User: The target is a tetratricopeptide repeat family protein from an uncultured Gammaproteobacteria bacterium, and the binder is a 69-residue minibinder.

Target sequence: MLKADKNNCRIAASLIGNFYLHGKYGVKKDVNETIYWHRKAFFENEDIDAGLDLAIFYKNLAIKNKDNALHKKSIEVYQKMPPSTIISLLLH

Starting binder: MKLSKKEIAQINALLDYGPSTPDDAEDLKSKLKSIAKKRGLEDIGDKAIEAFEEDDASKLIEAINKLLQ

Co-folded model of the target and the binder:
Amino acid sequence: MLKADKNNCRIAASLIGNFYLHGKYGVKKDVNETIYWHRKAFFENEDIDAGLDLAIFYKNLAIKNKDNALHKKSIEVYQKMPPSTIISLLLH
Amino acid sequence: MKLSKKEIAQINALLDYGPSTPDDAEDLKSKLKSIAKKRGLEDIGDKAIEAFEEDDASKLIEAINKLLQ
């Protein structure tokens, strides 16, 4: 498990999440680590882009695994985004 | 001195999408070196490049965190 300083987590946390998502820099792809670090980036560090990636990741995983609980998790992430982000998504 | 929003975005974009060619890898290393030199953190920049070349995510994250302080 990689580590990041709390004061720098918004940059490091999303980056760590992407390393596990794509299997970069000597780490193996890992679904649970991807989710953990993207959740940390979004919920603790207010990284909105990590939140969007997380919601998309949950949706794709829900489709792949035919798992409605993961679909609900994707919806929960969208529901916790700033209203301006949701309005922008609806207009597109 | 702290990094600007533009410098942070440049680092994230280069690391997030990752180099797909040797030219992109050299571009990433050059930018890491340039940013570190601008901030007076050349030894930390060298460690980031070393970690990238060693394919060592733990060392890379540690060095990037220090550059962002």

What is the site like?

Advisor: The target's helices offer nonpolar Ile11, Ala12, Leu15, Ile16 and Phe19, along with polar Asn18, His22 and Asp49. Its loops add residues including Asp5, Asn8, Cys9, Tyr25 and Asp47. All structures and binding outcomes here are computed predictions, not measurements.

User: The first step changes binder Asp16 to Ser, Asp55 to Trp and Ala57 to Leu. What happens?

Advisor: Computed binding goes down, so the start remains the working design. The changes sit in helix 1, a loop and helix 4, respectively. Neither version is placed reliably on the target, so contacts cannot explain the difference.

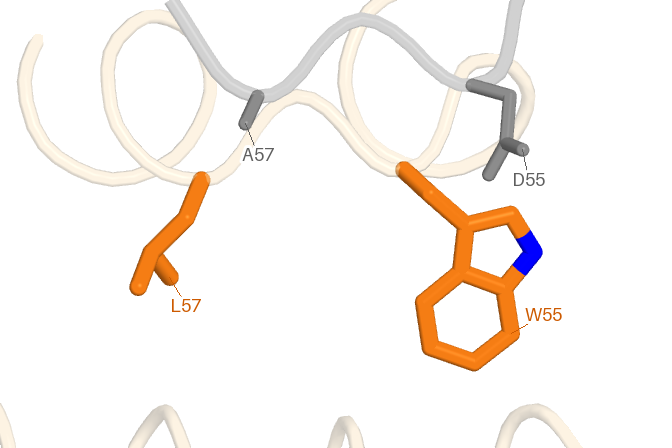
Ala57 to Leu and Asp55 to Trp, with old side chains gray and new ones orange; target residues, blue in close-ups, are too distant to appear here. These views use one predicted model apiece and draw its polar contacts as dashes; a bond that most other predictions lack is treated as absent in the text.

User: What about Asn12 to Lys and Asn65 to Glu?

Advisor: The pair comes out far ahead in the prediction and is carried forward. A defined interface appears, with Lys12 in helix 1 resting against target Ile11. Glu65 in helix 4 meets target Ala4, Asp5, Cys9 and Ala12, and hydrogen bonds to the backbone of that aspartate despite their like charges. Longer side chains may provide useful reach, though neither change can be credited alone.

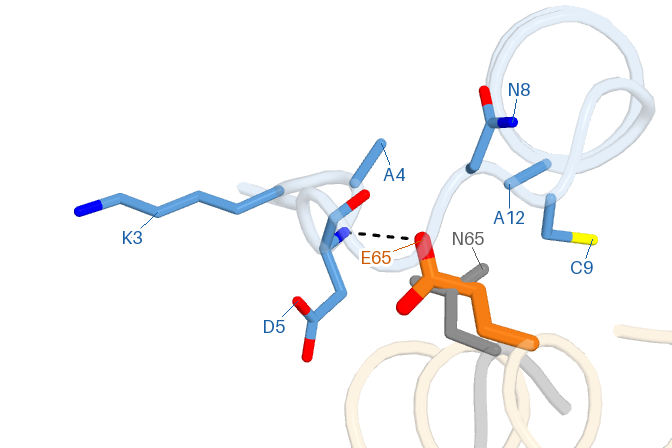
Asn65 to Glu, with target Ala4, Asp5, Cys9 and Ala12.

User: Asp55 to Asn, Ser58 to Asn and Ile64 to Met?

Advisor: This is far inferior by the score. In the working design, loop residue Asp55 lies against target Tyr25, while in helix 4 Ser58 grazes target Leu2 and Ile64 grazes target Cys9 and Leu15. The variant has no dependable placement, leaving the cause open.

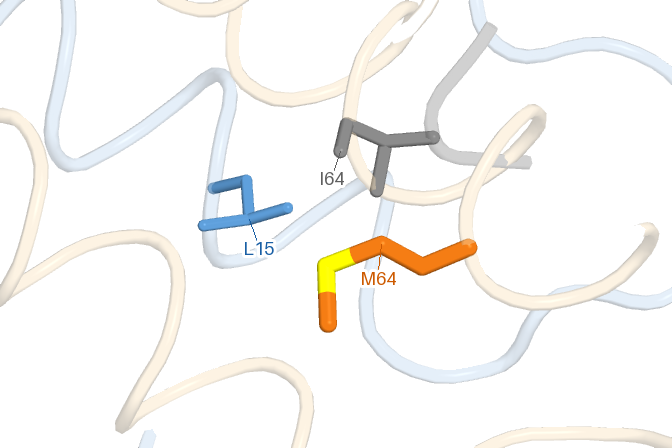
Ile64 to Met, beside target Leu15.

User: Leu14 to Ala, Asp55 to Lys and Ile61 to Pro?

Advisor: Computed binding goes down sharply, and the binder's position becomes uncertain. Beforehand, Ile61 covers target Leu15, Ile16 and Phe19, while Asp55 and, faintly, Leu14 of helix 1 touch target Tyr25. Proline lacks a backbone NH and may distort helix 4, but the other changes could also contribute.

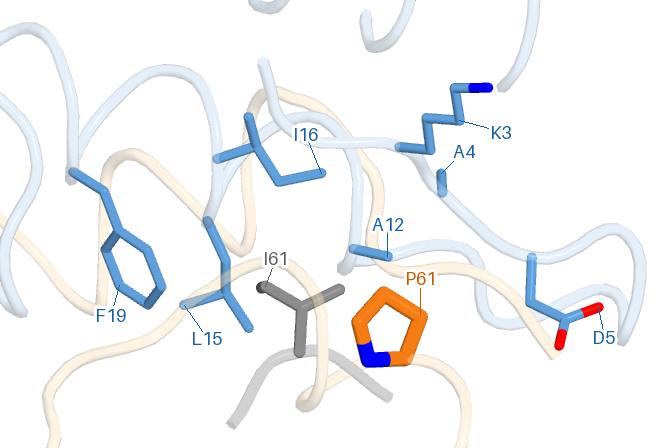
Ile61 to Pro, with target Leu15, Ile16 and Phe19.

User: Met1 to Ser, Asp16 to Ser and Asp56 to Asn?

Advisor: This outperforms the working design in silico and replaces it. Ser16 keeps the aspartate's hydrogen bond to target Asn18, loop position 56 still only brushes target Tyr25, and position 1 has no lasting contact either way. Elsewhere, Lys12 gains a salt bridge to target Asp47, and Leu68 meets target Cys9. Shedding negative charge may suit a site bearing aspartates, although the changes are not separated.

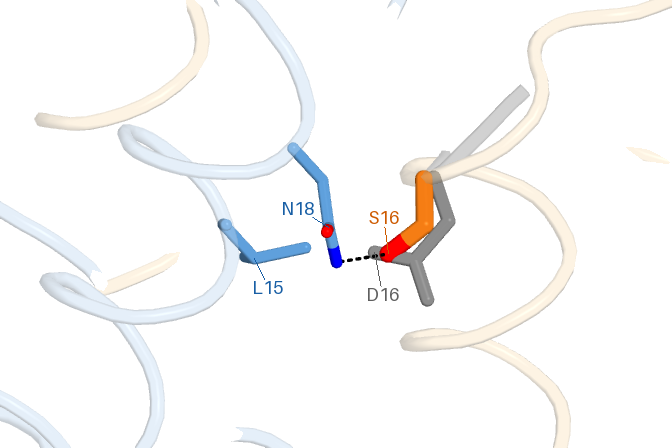
Asp16 to Ser, with target Leu15 and Asn18.

User: Lys33 to Arg, Ser58 to Glu and Gln69 to Ala?

Advisor: The variant comes out far behind in the prediction, with no trustworthy arrangement. Lys33 in helix 2 is off the interface, Ser58 skims target Leu2, and terminal Gln69 leans on target Asn8. Enlarging position 58 or trimming position 69 could be responsible.

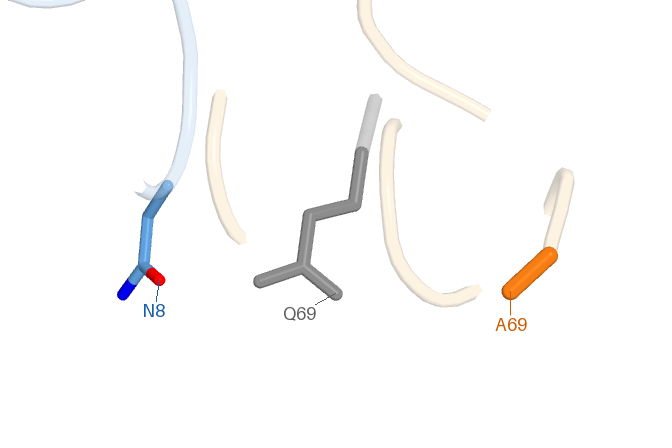
Gln69 to Ala, beside target Asn8.

User: Ile8 to Arg and Asp46 to Glu?

Advisor: That step is inferior by the score. Ile8 in helix 1 touches target Ile11, whereas Arg8 makes no stable contact here, and Glu65 and Leu68 both lose target Cys9. Position 46 in helix 3 stays off the interface, so losing the nonpolar isoleucine is the likelier cause.

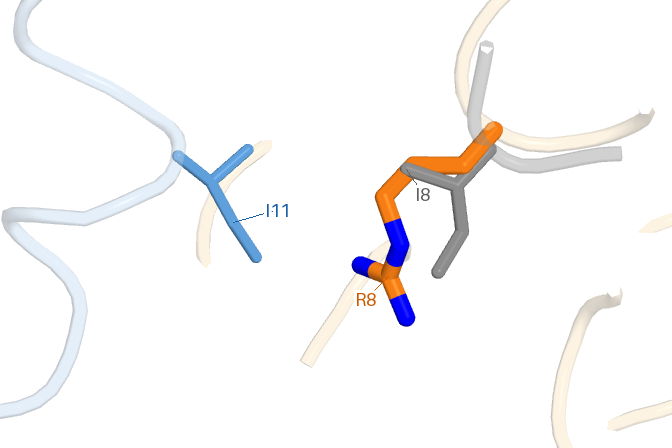
Ile8 to Arg, beside target Ile11.

User: Ser16 to Asn, Asp55 to Glu and Leu60 to Gln?

Advisor: It underperforms heavily in silico and cannot be placed with confidence. Ser16 normally bonds to target Asn18, Asp55 meets target Tyr25, and Leu60 in helix 4 sits against target Phe19 and Tyr25. A polar amide may be a poor partner for those rings.

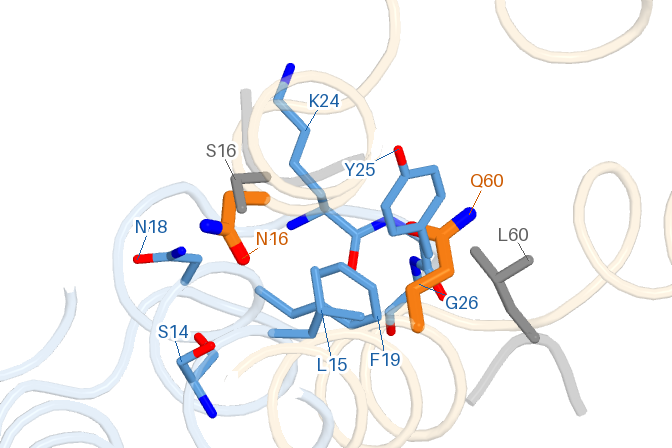
Ser16 to Asn and Leu60 to Gln, with target Asn18, Phe19 and Tyr25.

User: Asp46 to Glu together with Ser58 to Glu?

Advisor: Computed binding drops steeply, and no reliable complex emerges. Since Glu46 leaves the binder in place when paired with Arg8, suspicion falls on Glu58. A longer, charged side chain may not fit where serine just reaches target Leu2.

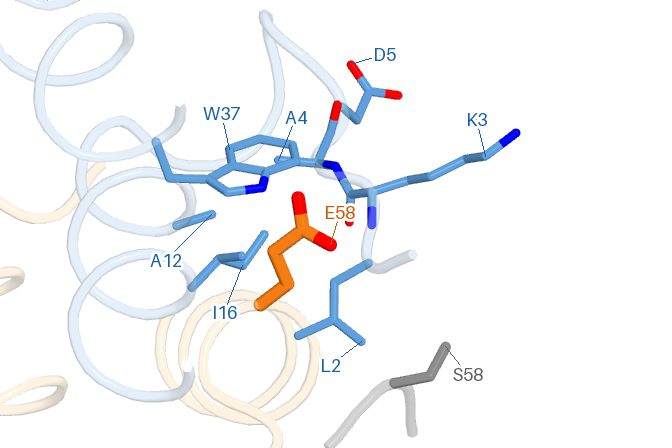
Ser58 to Glu, with target Leu2, Lys3, Asp5 and Ile16.

User: Lys38 to Arg and Asp55 to Gly?

Advisor: By the score this is much inferior, and its placement is unresolved. Lys38 in helix 2 has no regular target partner, while Asp55 touches target Tyr25. Glycine removes that side chain and may loosen the loop.

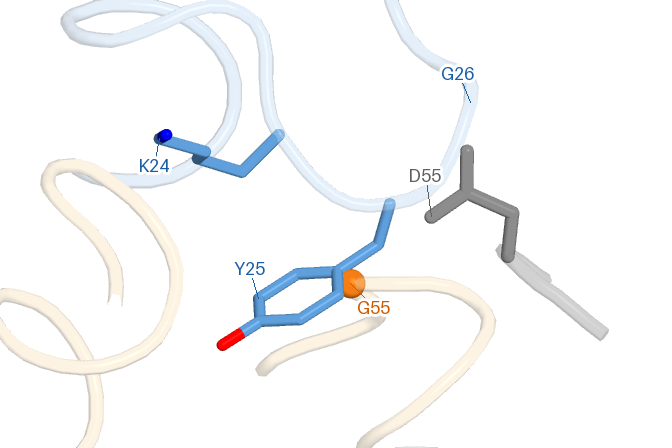
Asp55 to Gly, with target Lys24, Tyr25 and Gly26.

User: Leu28 to Tyr, Leu60 to Gln and Ile61 to Val?

Advisor: The prediction puts it far behind, without a clear binding mode. Leu28 in helix 2 only skirts target Tyr25, but Leu60 and Ile61 together cover target Leu15, Ile16, Phe19 and Tyr25. Making one polar and the other smaller plausibly erodes that hydrophobic contact.

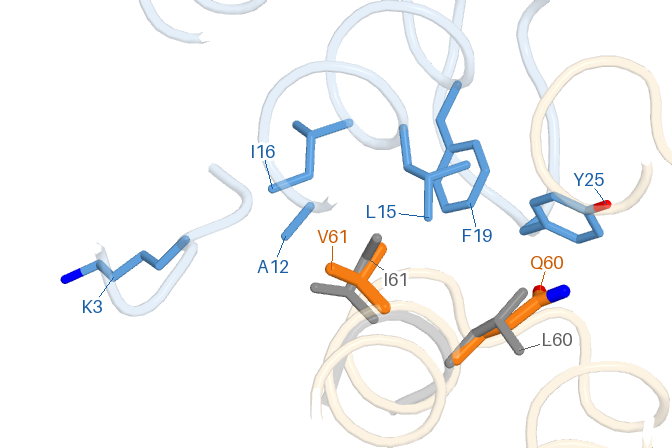
Ile61 to Val and Leu60 to Gln, with target Leu15, Ile16, Phe19 and Tyr25.

User: Leu28 to Trp and Ala57 to Glu?

Advisor: Computed binding goes far down, and the geometry is uncertain. Ala57 nestles among target Leu2, Phe19 and Tyr25, sharing a backbone hydrogen bond with the tyrosine. Glutamate may be too large and charged there, though tryptophan at the marginal position 28 could also disturb the binder.

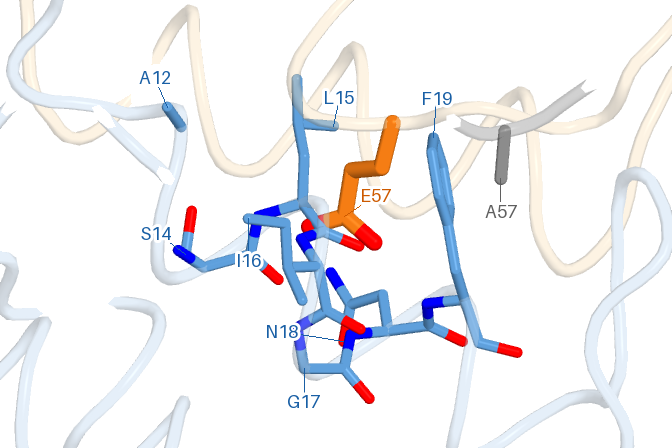
Ala57 to Glu, with target Leu15, Ile16 and Phe19.

User: Lys12 to Arg, Gly18 to Arg and Asn56 to Arg?

Advisor: These underperform by a wide margin in silico, leaving no credible placement. Lys12 touches target Ile11 and forms salt bridges with target Asp47 and Asp49. Loop residues Gly18 and Asn56 lightly contact target Tyr25, with Gly18 also near target Lys24. Arginine preserves the charge at position 12, but may crowd the loops or repel the target's lysine.

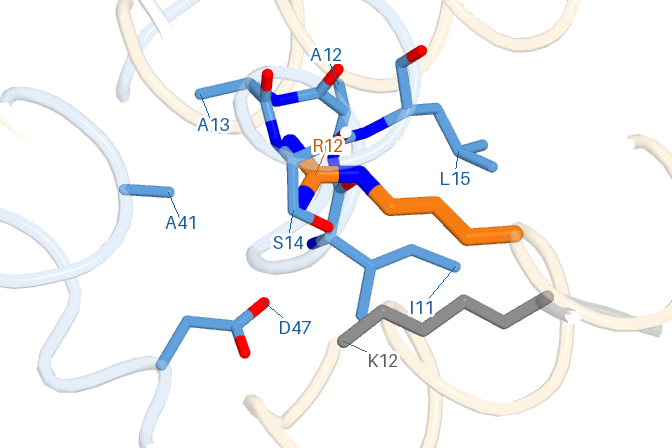
Lys12 to Arg, with target Ile11 and Asp47.

User: Asp55 to Tyr, Leu60 to Phe and Gln69 to Asn?

Advisor: The result is far inferior by the score, with no settled interface. Asp55 and Leu60 both adjoin target Tyr25, so new rings could crowd it. Shortening Gln69 might also cost its contact with target Asn8.

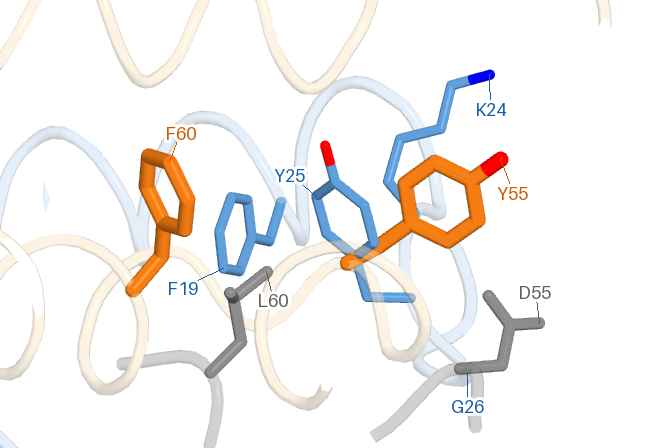
Leu60 to Phe and Asp55 to Tyr, with target Phe19 and Tyr25.

User: Leu15 to Tyr, Tyr17 to Asn and Asp55 to Met?

Advisor: This lands far behind in the prediction, and its contacts cannot be trusted. In helix 1, binder Leu15 meets target Leu15 and bonds through its backbone to target Tyr25, while Tyr17 rests on target His22. Those fits change along with Asp55's, so blame cannot be assigned.

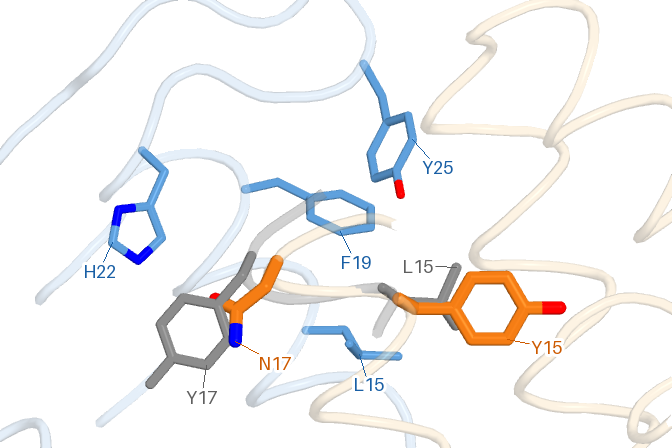
Binder Leu15 to Tyr and Tyr17 to Asn, with target Leu15, Phe19, His22 and Tyr25.

User: Leu60 to Thr and Ile61 to Leu?

Advisor: Computed binding falls a long way, and the binder has no assured position. Both original residues press against target Phe19. Threonine is smaller and more polar, and leucine branches differently from isoleucine, so shape may matter alongside hydrophobicity.

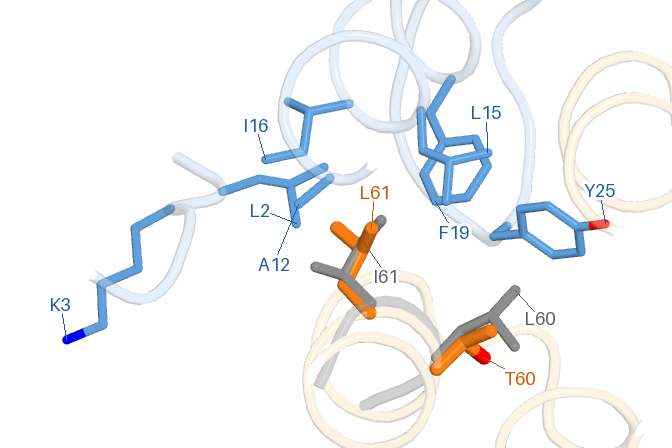
Ile61 to Leu and Leu60 to Thr, with target Leu15, Ile16, Phe19 and Tyr25.

User: Asp55 to Lys and Gln69 to His?

Advisor: It strongly underperforms in silico. The original residues touch target Tyr25 and Asn8, respectively, and the variant offers no reliable structure for comparison. Every replacement of Asp55 accompanies a loss, suggesting a role in shaping the loop, but none is made alone.

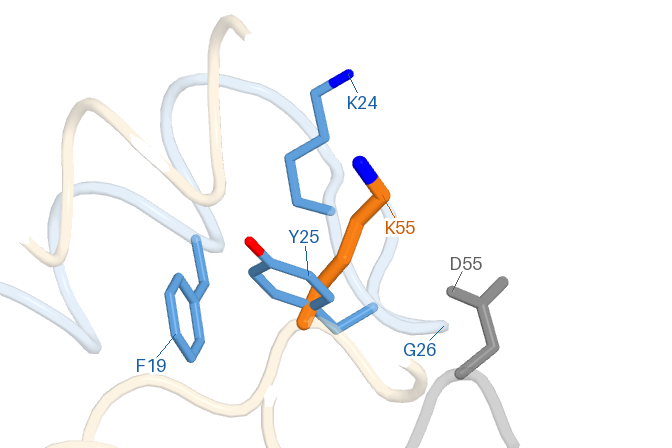
Asp55 to Lys, with target Lys24 and Tyr25.

User: Ile8 to Arg, Leu60 to Val and Glu65 to Asp?

Advisor: This step comes out far behind in the prediction. Arg8 does reach target Ile11 here, and Val60 retains target Phe19 and Tyr25. Asp65 bonds to the backbone of target Cys9 but gives up target Ala4, Asp5 and Ala12. Although Tyr17 gains a backbone hydrogen bond to target Lys24, Leu68 loses target Cys9 and Gln69 loses target Asn8. The shorter acid may anchor the end of helix 4 less well.

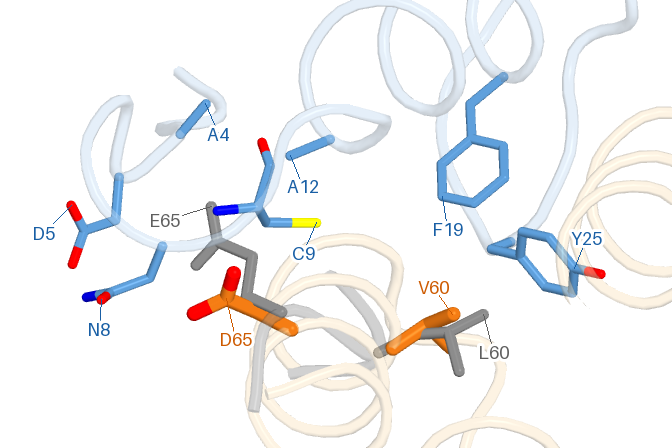
Glu65 to Asp and Leu60 to Val, with target Asp5, Cys9, Phe19 and Tyr25.

User: Ser16 to Asn, Asn56 to Asp and Glu65 to Asn?

Advisor: Computed binding goes down. Asn16 keeps the hydrogen bond to target Asn18, and Asp56 still brushes target Tyr25. Asn65 touches target Asn8 and Cys9, bonding to the former in place of the target's Asp5 backbone, while Leu68 loses target Cys9. Reach at position 65 again seems to matter, though the restored charge at 56 may contribute.

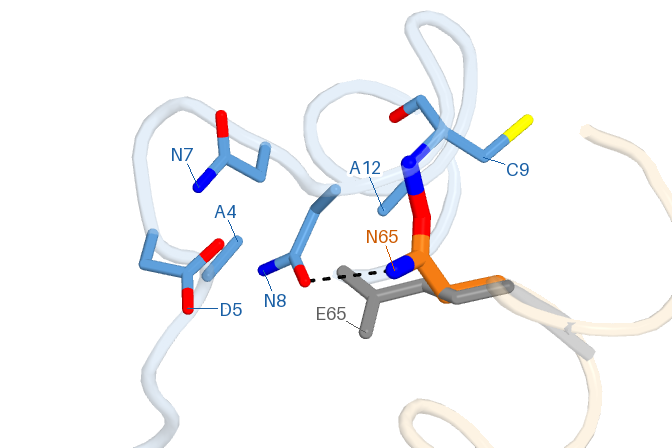
Glu65 to Asn, with target Asp5, Asn8 and Cys9.

User: Which design is best overall?

Advisor: The working design from the fifth step, which is far superior to the start by the score. It carries Met1 to Ser, Asn12 to Lys, Asp16 to Ser, Asp56 to Asn and Asn65 to Glu, and its interface is confidently predicted.

Final binder: SKLSKKEIAQIKALLSYGPSTPDDAEDLKSKLKSIAKKRGLEDIGDKAIEAFEEDNASKLIEAIEKLLQ

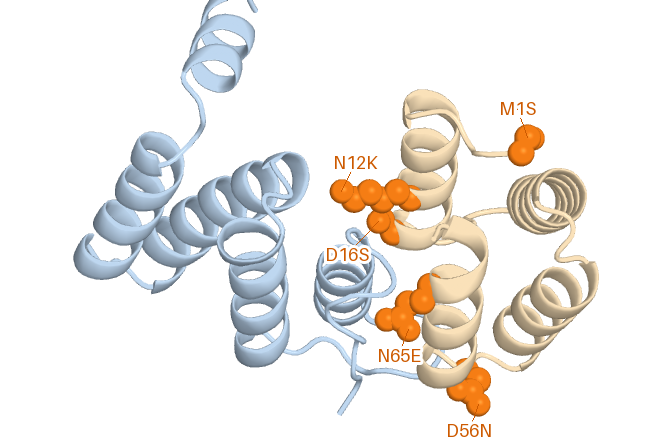
The final complex, with the target pale blue, the binder pale orange and side chains that differ from the start as orange spheres.

User: What does this target want from a binder?

Advisor: The predictions favor a closely fitted nonpolar face on helix 4: small Ala57 and aliphatic Leu60 and Ile61 over target Leu15, Ile16, Phe19 and Tyr25. Binder Phe52 and Asp55 also flank that tyrosine. Farther along, they favor Glu65 reaching the target's Asp5 backbone, with Leu68 against target Cys9 and Ile11, and Gln69 against target Asn8.

On helix 1, they favor nonpolar Ile8 and Leu15, a positive Lys12 near target Asp47 and Asp49, a small hydrogen-bonding Ser16 at target Asn18, and aromatic Tyr17 at target His22.

Because the changes come in groups, rules for single positions are inferences. With that caution, the predictions argue against bulk or charge at 57 and 58, replacing Asp55, shortening Glu65, and altering the shape or polarity of Leu60 and Ile61.